# Editing a minibinder against a zinc finger CGNR domain-containing protein

The target is a zinc finger CGNR domain-containing protein from unclassified Chloroflexota.

Target sequence: MRNSAPAPDHGLEFVAGALALDFTNTVGGTHTEPTHDHIRGFDDLVRFLLLARNVSEADARRLITRAQRQPAEARKVVERAVALREAIWRVFSAVANDETPTAEDVALLRKEALRAASRAELAVAGGHGQWIWRVGEDLEYPVGALARSAVELLTTAEELSRLRECASETCQWLFLDRSKSRTRRWCDMRDCGNRAKARRFYERTTRAKRRGSSRRRPRGSAPRRRSSGRC

Starting binder: MTLEEIAEEFELDEEEKEALRIFRKILRKLRQGKFKNLSFREEAELRAAASVFGIASANALYNLNRLAARPDMTEEEQLREFIRIIR

Predicted complex (target, then binder):
């Protein structure tokens, strides 16, 4: 059996087109002004990878069980994963905006990717060698998988040319634009384009009687259950 | 045959057709739920195939995995959608 749907995500949406980018989109609000974080512990990190279909259900269960036996190590892994997530976002956001990322952030990506490579095992079977990663037995697999995804994307120029940051000031999500025209400006999650246009029109037409930081709940929208709840 | 139809639809050259065959092999493994580990040979083949299309191999695997989990799609539909995505 191969097609079990993952459990419904916890407000996560997988719209970026790359694992590392979907990982950066686990921050609610924006990265500069976050309102919540979908990655609060090791179980959440494993669930992200399960929903992303990066790990099997069996390996996810093994990872969670192992983390319960090694809670301090699991917490350290989560801290590394969150730091990596923010470095990935800063690097790719800089690239998307034709800016140079900081050397510190690039070094963190390199460090985690090299650490991941050192943990693979070389096995020889059936007349050839294989690199094997013990996914369910290695608490560091999640951070390693994410670092490898980020570095490989960063070093693949044709894919990187599709990288965009959502034009909505309240989003900052990253995605790969696979539209025909290559002119996609919004992540398309939760109507970010429509909200940005509506906000500008409203502010222009009402002349800011309540401009500024006025907080208004959207009127008439039904809440939707979505991966992120933001964009 | 579906591979030839996909190749014709997207006007794939011979190198891209070979990459398509590799993607189908990987996709079949993913559909069977045997994705615990790709062998080194399979990883190398995926990297080469992904390079033909200018996509990172980790990203190619990511997209194939997500498509393989679609119960509403046949293998051929999943493979066609994959090529559409990565072009």
């Amino acid at each position: 059996m191969r097609n079990s749907a993952p459990a419904p995500d916890h407000g996560l949406e997988f719209v970026a087109g790359a694992l590392a980018l979907d990982f950066t989109n686990t921050v609610g609000g924006t990265h500069t002004e976050p309102t919540h974080d979908h990655i609060r512990g090791f179980d959440d990190l494993v669930r992200f990878l399960l929903l992303a279909r990066n790990v099997s259900e069996a390996d996810a269960r093994r990872l969670i069980t192992r983390a319960q036996r090694q809670p301090a190590e699991a917490r350290k892994v989560v801290e590394r994963a969150v730091a990596l997530r923010e470095a990935i976002w800063r690097v790719f956001s800089a690239v998307a905006n034709d800016e140079t990322p900081t050397a510190e952030d690039v070094a963190l990506l390199r460090k985690e990717a090299l650490r991941a490579a050192s943990r693979a095992e070389l096995a020889v079977a059936g007349g050839h060698g294989q690199w094997i990663w013990r996914v369910g037995e290695d608490l560091e697999y999640p951070v390693g998988a994410l670092a490898r995804s980020a570095v490989e994307l960063l070093t693949t120029a044709e894919e990187l040319s599709r990288l965009r940051e959502c034009a909505s000031e309240t989003c900052q999500w990253l995605f790969l634009d696979r539209s025909k025209s290559r002119t996609r400006r919004w992540c398309d999650m939760r109507d970010c384009g429509n909200r940005a246009k509506a906000r500008r029109f409203y502010e222009r037409t009402t002349r800011a009687k309540r401009r500024g930081s006025s907080r208004r709940r959207p009127r008439g929208s039904a809440p939707r259950r979505r991966s992120s709840g933001r964009c | 045959m579906t591979l030839e139809e996909i190749a014709e639809e997207f006007e794939l050259d011979e190198e891209e057709k070979e990459a398509l065959r590799i993607f189908r092999k990987i996709l079949r493994k993913l559909r069977q739920g045997k994705f615990k580990n790709l062998s080194f040979r399979e990883e190398a083949e995926l990297r080469a195939a992904a390079s033909v299309f200018g996509i990172a191999s980790a990203n190619a695997l990511y997209n194939l995995n997500r498509l393989a989990a679609r119960p509403d799609m046949t293998e051929e539909e999943q493979l066609r959608e994959f090529i559409r995505i990565i072009r």

Every structure and binding outcome here is computed, and none has been checked by experiment.

## 1. I85L

We begin with I85L, which is predicted to be tolerated. Ile85, in the binder's fifth helix, only grazes the target's Arg178, and leucine does likewise. Trading one hydrocarbon for another offers that charged residue nothing new, and the starting design remains the current lead.

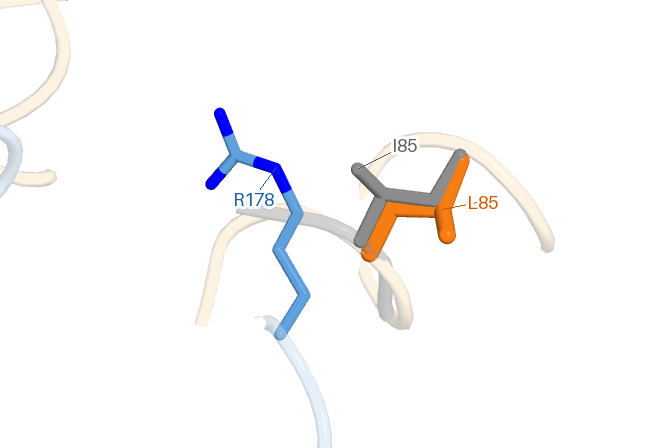
I85L beside target Arg178, with the old side chain gray, the new one orange and the target blue. Here and below, any dashes link polar atoms that lie close in one sampled model; the text goes by what most predictions agree on, which may be fewer bonds.

## 2. S39E and Y62W

S39E and Y62W together are expected to hurt, so we keep neither. The binder's loop residue Ser39 has no lasting contact, but its Tyr62, in helix 4, nestles against target Gly17, Ala18, Leu19 and Ala52 and hydrogen-bonds to Asp22. Tryptophan is larger and lacks the hydroxyl, making it the likelier cause. However, the variant cannot be placed reliably, and the edits are not tested apart.

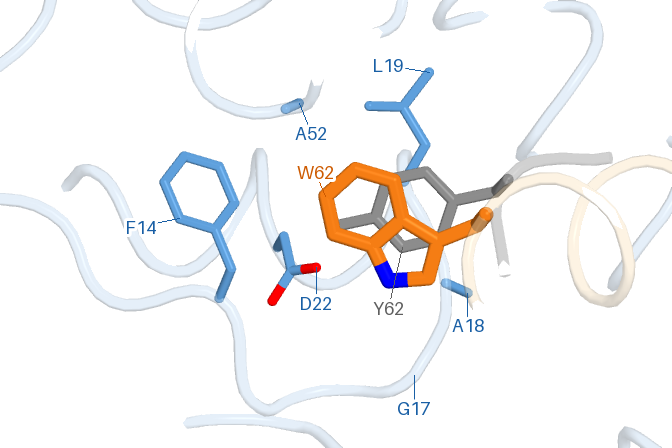
Y62W with target Gly17, Ala18, Leu19, Asp22 and Ala52.

## 3. A68S

With A68S, predicted binding is essentially unchanged. Neither alanine nor serine at this helix 4 position holds on to the target. The backbone hydrogen bond from binder Ala58 to target Glu152 drops out at no apparent cost, and the current lead stands.

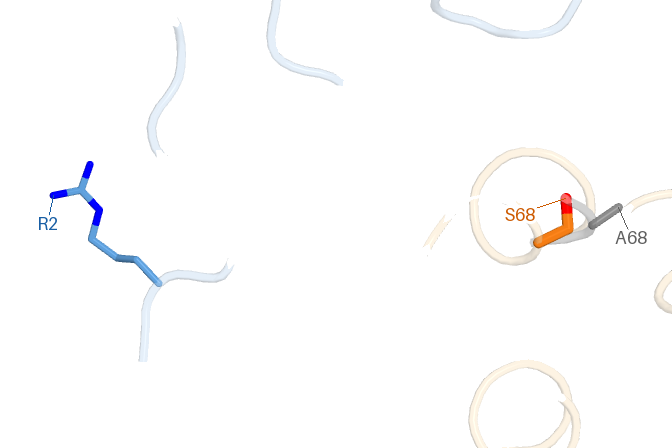
A68S near target Arg2.

## 4. A68D

A68D also scores level with the current lead. Aspartate forms a salt bridge with target Arg53, which alanine never engages. Perhaps the attraction only repays the cost of stripping water from the charges. We keep alanine.

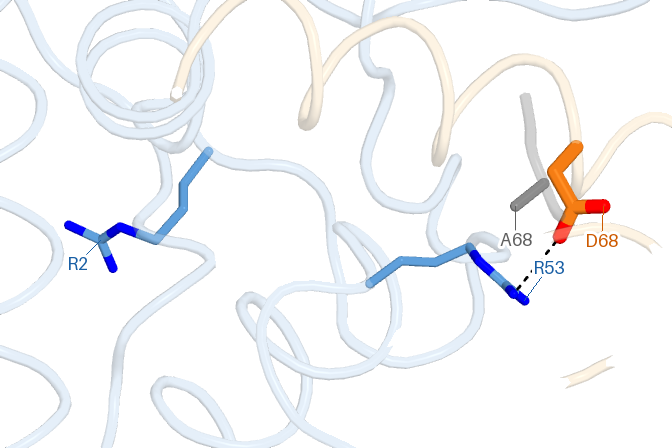
A68D with target Arg2 and Arg53.

## 5. A56S, A69D and I85L

The combination of A56S, A69D and I85L is computed to be unfavorable and is dropped. The binder's Ala56, in a loop, rests against target Glu152, and its Ala69, in helix 4, against Arg53. I85L was tolerated alone, so suspicion falls on making these small contact residues polar. The variant's placement is too uncertain to say more.

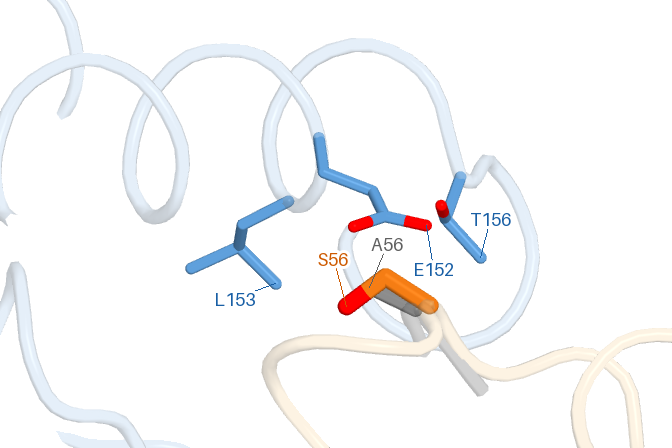
A56S overlaid on the earlier design's pose, with target Glu152, Leu153 and Thr156.

## 6. A58T

A58T makes the binder far more likely to bind, by the model. Near the start of helix 4, Ala58 hydrogen-bonds to target Glu152 through its backbone alone. Threonine keeps that bond, adds another from its side chain, and presses against the glutamate. A hydroxyl suits a carboxylate, and this closer grip plausibly outweighs the hydrogen bonds lost from the binder's Ser57 backbone and Asn65. This variant becomes the current lead.

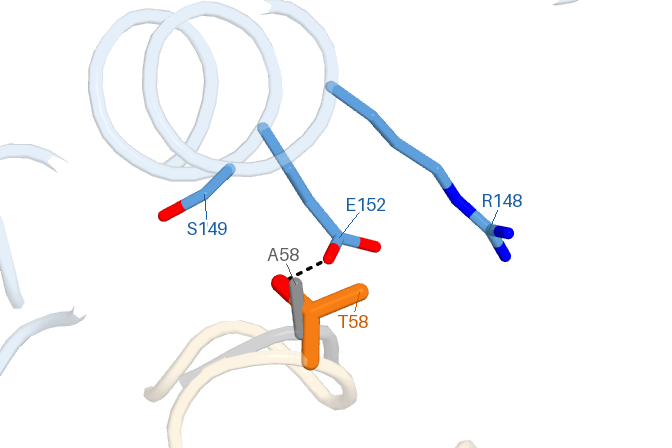
A58T with target Arg148, Ser149 and Glu152.

## 7. A56I and E81D

Next come A56I and E81D, a pair predicted to be damaging. Binder position 81, in helix 5, has no stable contact either way. Ile56 extends alanine's packing from target Glu152 to Thr156 and Glu159, but the binder shifts. Its Gly54, Thr58 and Asn59 lose hydrogen bonds to target Glu159, Glu152 and Gly17, respectively. The extra bulk may be prying the loop out of place, and we discard both edits.

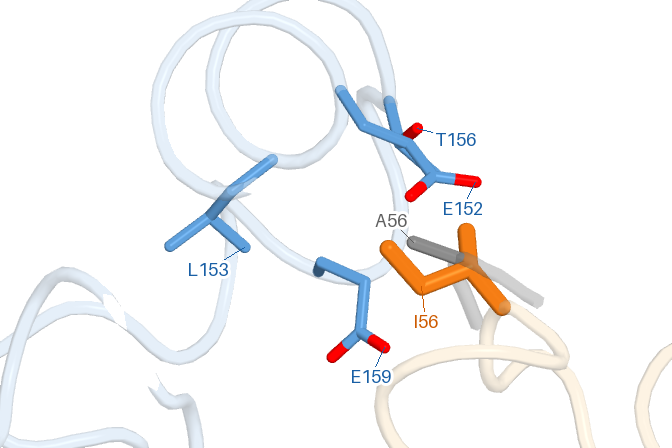
A56I with target Glu152, Leu153, Thr156 and Glu159.

## 8. R66W

For R66W, the model predicts no real change. The binder's Arg66, in helix 4, lies against target Phe14 and hydrogen-bonds to the backbone of Leu51. Tryptophan gives up that bond and spreads over Phe14, Leu51, Ala52 and Arg53. The trade appears even, so the current lead stays.

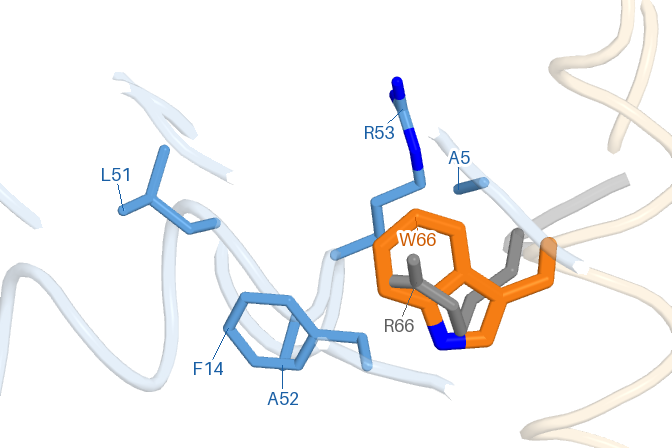
R66W with target Phe14, Leu51, Ala52 and Arg53.

## 9. G54A, I55V and N65I

Together, G54A, I55V and N65I score far below the current lead and are set aside. In the binder's loop, Gly54 makes a backbone-to-backbone hydrogen bond with target Glu159, and Ile55 leans on the same residue. Binder Asn65 just brushes target Arg53. Glycine may allow a bend that alanine resists, but without a dependable structure we cannot single out any edit.

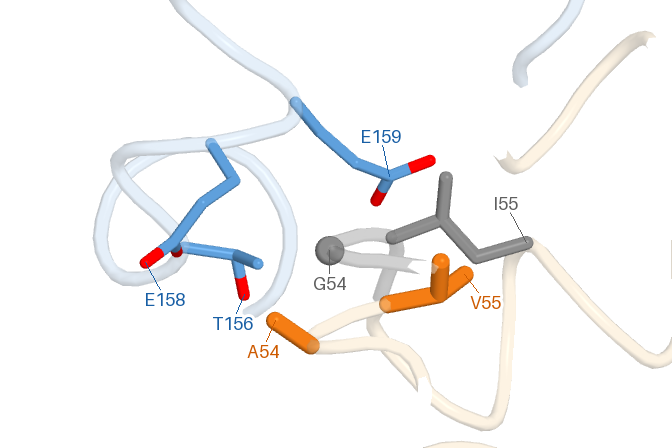
G54A and I55V with target Thr156, Glu158 and Glu159.

## 10. F40L, R47F and I55F

F40L, R47F and I55F, taken together, are expected to hurt badly. In the binder's third helix, position 40 moves from target His128 to Gln130, and position 47 loses its faint contact with Glu152. Binder Phe55 still meets target Glu159 and also reaches Arg178, while the bond from Gly54 disappears. Although new contacts form elsewhere, these changes do not clearly explain so large a drop. None is kept.

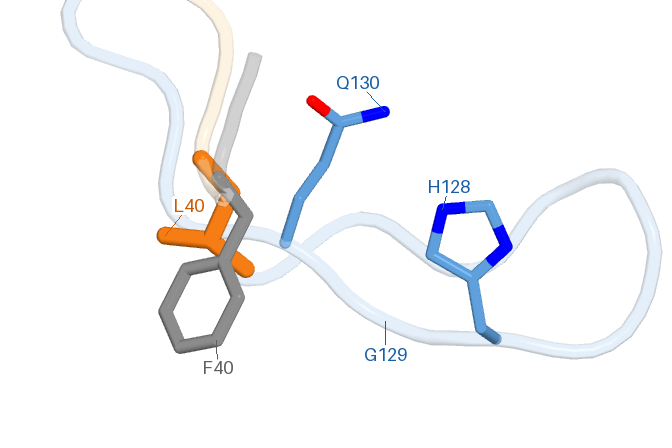
F40L with target His128, Gly129 and Gln130.

## 11. I55R, T58G and I85L

A variant carrying I55R, T58G and I85L is predicted to be tolerated. Binder Gly58 keeps only the backbone bond to target Glu152, and Leu85 sits against Arg178 as isoleucine did. Binder Arg55 adds a salt bridge with target Glu159, though it approaches the like-charged Arg162. That bridge and a new backbone bond from binder Asn59 to Glu152 may offset the loss of threonine and of the Gly54 bond. The current lead holds.

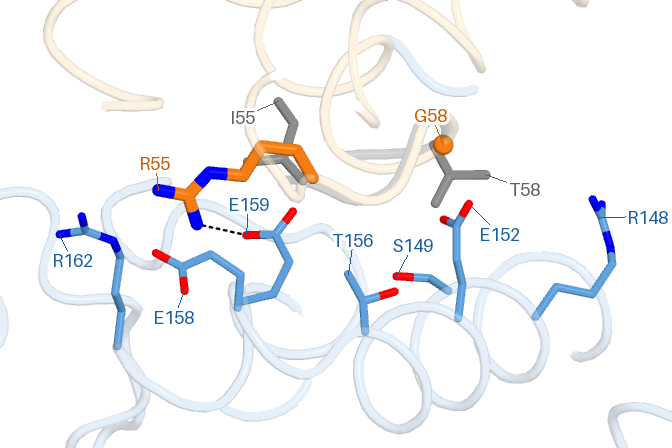
I55R and T58G with target Glu152, Glu159 and Arg162.

## 12. K36E and N59H

With K36E and N59H, the binder is much less likely to bind, by the model, and both edits are dropped. Its Asn59, in helix 4, hydrogen-bonds to target Glu159 and the backbone of Gly17 while touching Ala18. A histidine ring may not fit that arrangement. Yet reversing the charge of the binder's loop residue Lys36 could also matter, since it pairs with target Asp59, near Arg62. No trustworthy structure emerges to settle the question.

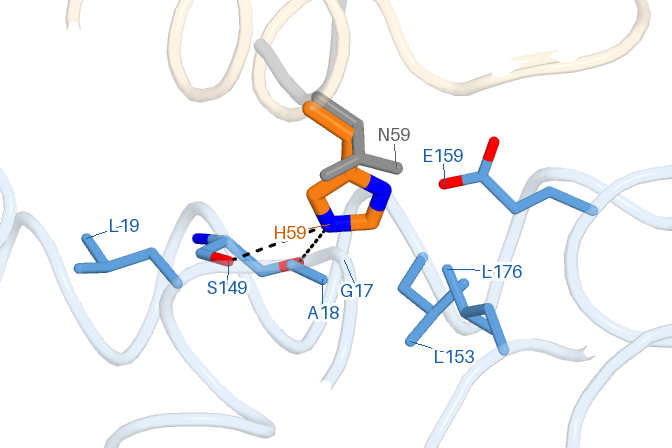
N59H with target Gly17, Ala18, Leu19 and Glu159.

## 13. F35Y, N65S and R87A

F35Y, N65S and R87A leave predicted binding about where it is. Binder Tyr35 keeps phenylalanine's loop contacts with target Val55 and Ser56, adding a hydrogen bond to the Ser56 backbone. Binder Ser65, like asparagine, skims target Arg53, while Ala87 loses the terminal residue's backbone bond to Arg162. Gain and loss may cancel, and we stay with the current lead.

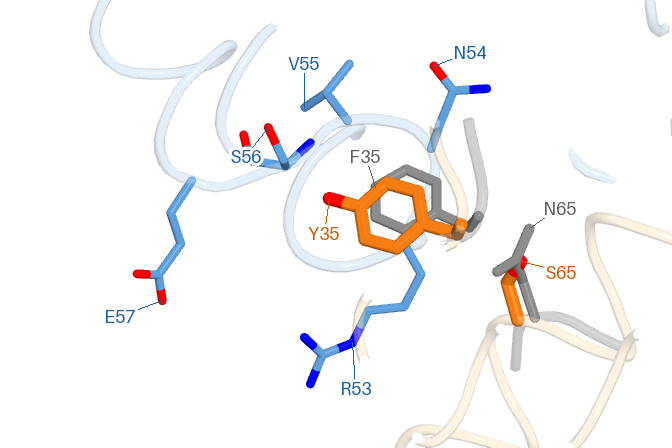
F35Y and N65S with target Arg53, Val55 and Ser56.

## 14. F40N and I85D

The pairing of F40N and I85D is predicted to be advantageous. Binder Asn40 contacts target Gln130, where phenylalanine met His128. Binder Asp85 keeps isoleucine's packing against target Arg178, adds a salt bridge to it, and hydrogen-bonds through its backbone to Arg162. An acid suits these arginines, though we cannot separate its effect from that of Asn40. Binder Ser57 and Asn65 also recover hydrogen bonds. Both edits enter the current lead.

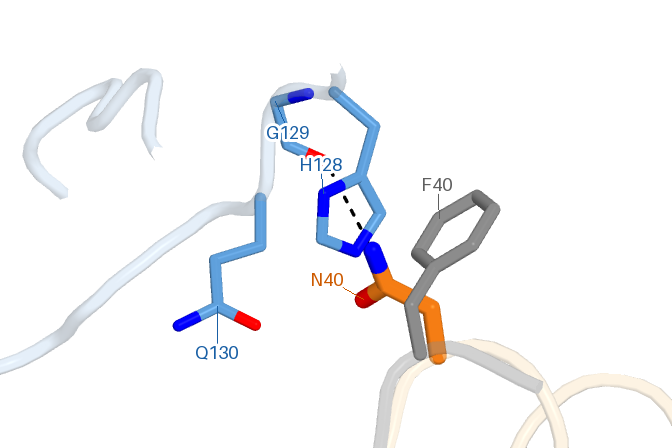
F40N with target His128, Gly129 and Gln130.

## 15. K36P, R66W and I86Y

K36P, R66W and I86Y are jointly computed to be favorable. Binder Pro36 lightly meets target Arg53, whereas lysine has no persistent contact in this lead. Binder Trp66 again trades its bond to target Leu51 for broader packing. In helix 5, Tyr86 replaces a backbone bond to target Arg162 with a hydrogen bond to Glu159 and contact with both Glu159 and Arg178. Since R66W alone was neutral earlier, tyrosine's ring and hydroxyl are a plausible but unproven source of the gain. All three edits carry forward.

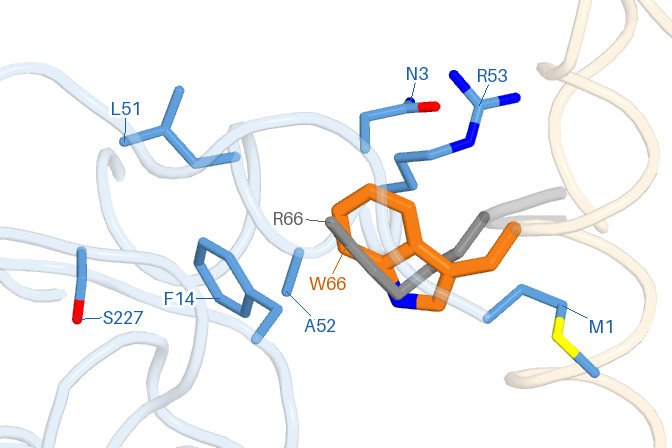
R66W with target Phe14, Leu51, Ala52 and Arg53.

## 16. R70I

R70I is predicted to be severely damaging. Arg70, in the loop after the binder's fourth helix, only brushes target Met1 and Arg2. With isoleucine, the binder shifts, position 70 grazes target Asn194, and binder Asp85 loses its salt bridge to Arg178. The faint original contacts do not explain why arginine matters so much. We keep it.

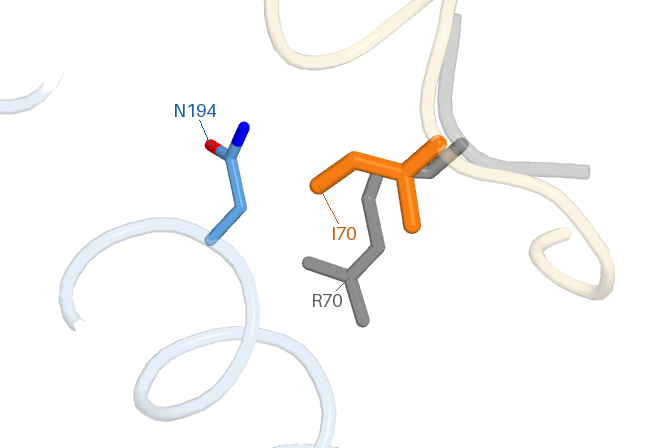
R70I near target Asn194, with the old binder overlaid on the new pose.

## What this target wants from a binder

The best design is variant 15, which carries K36P, F40N, A58T, R66W, I85D and I86Y. It scores far above the start, and its interface is modeled with confidence.

Final binder: MTLEEIAEEFELDEEEKEALRIFRKILRKLRQGKFPNLSNREEAELRAAASVFGIASTNALYNLNWLAARPDMTEEEQLREFIRDYR

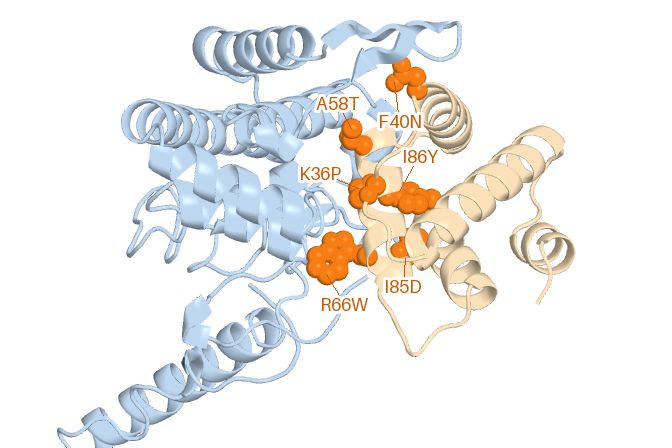
The final complex, with the target pale blue, the binder pale orange and side chains that differ from the start as orange spheres.

The predictions favor a binder that holds target Glu152 and Glu159 with hydrogen bonds from helix 4 and the preceding loop. That means small residues at binder positions 54 and 56, serine at 57, asparagine at 59, and threonine at 58, the only edit predicted to help on its own.

Farther along the helix, they favor keeping Tyr62, with its ring against target residues 17 to 19 and its hydroxyl toward Asp22. Either arginine or tryptophan at binder position 66 can cover target Phe14. Near target Arg178 and Glu159, they favor an acid at binder position 85 and tyrosine at 86, with asparagine at 40 toward Gln130, though these were all tested in combinations.

The predictions argue against isoleucine at binder position 70 and, less directly, against enlarging residues 54, 56, 59 and 62. Finally, an added contact is no guarantee of a predicted gain, as the salt bridge from binder Asp68 shows.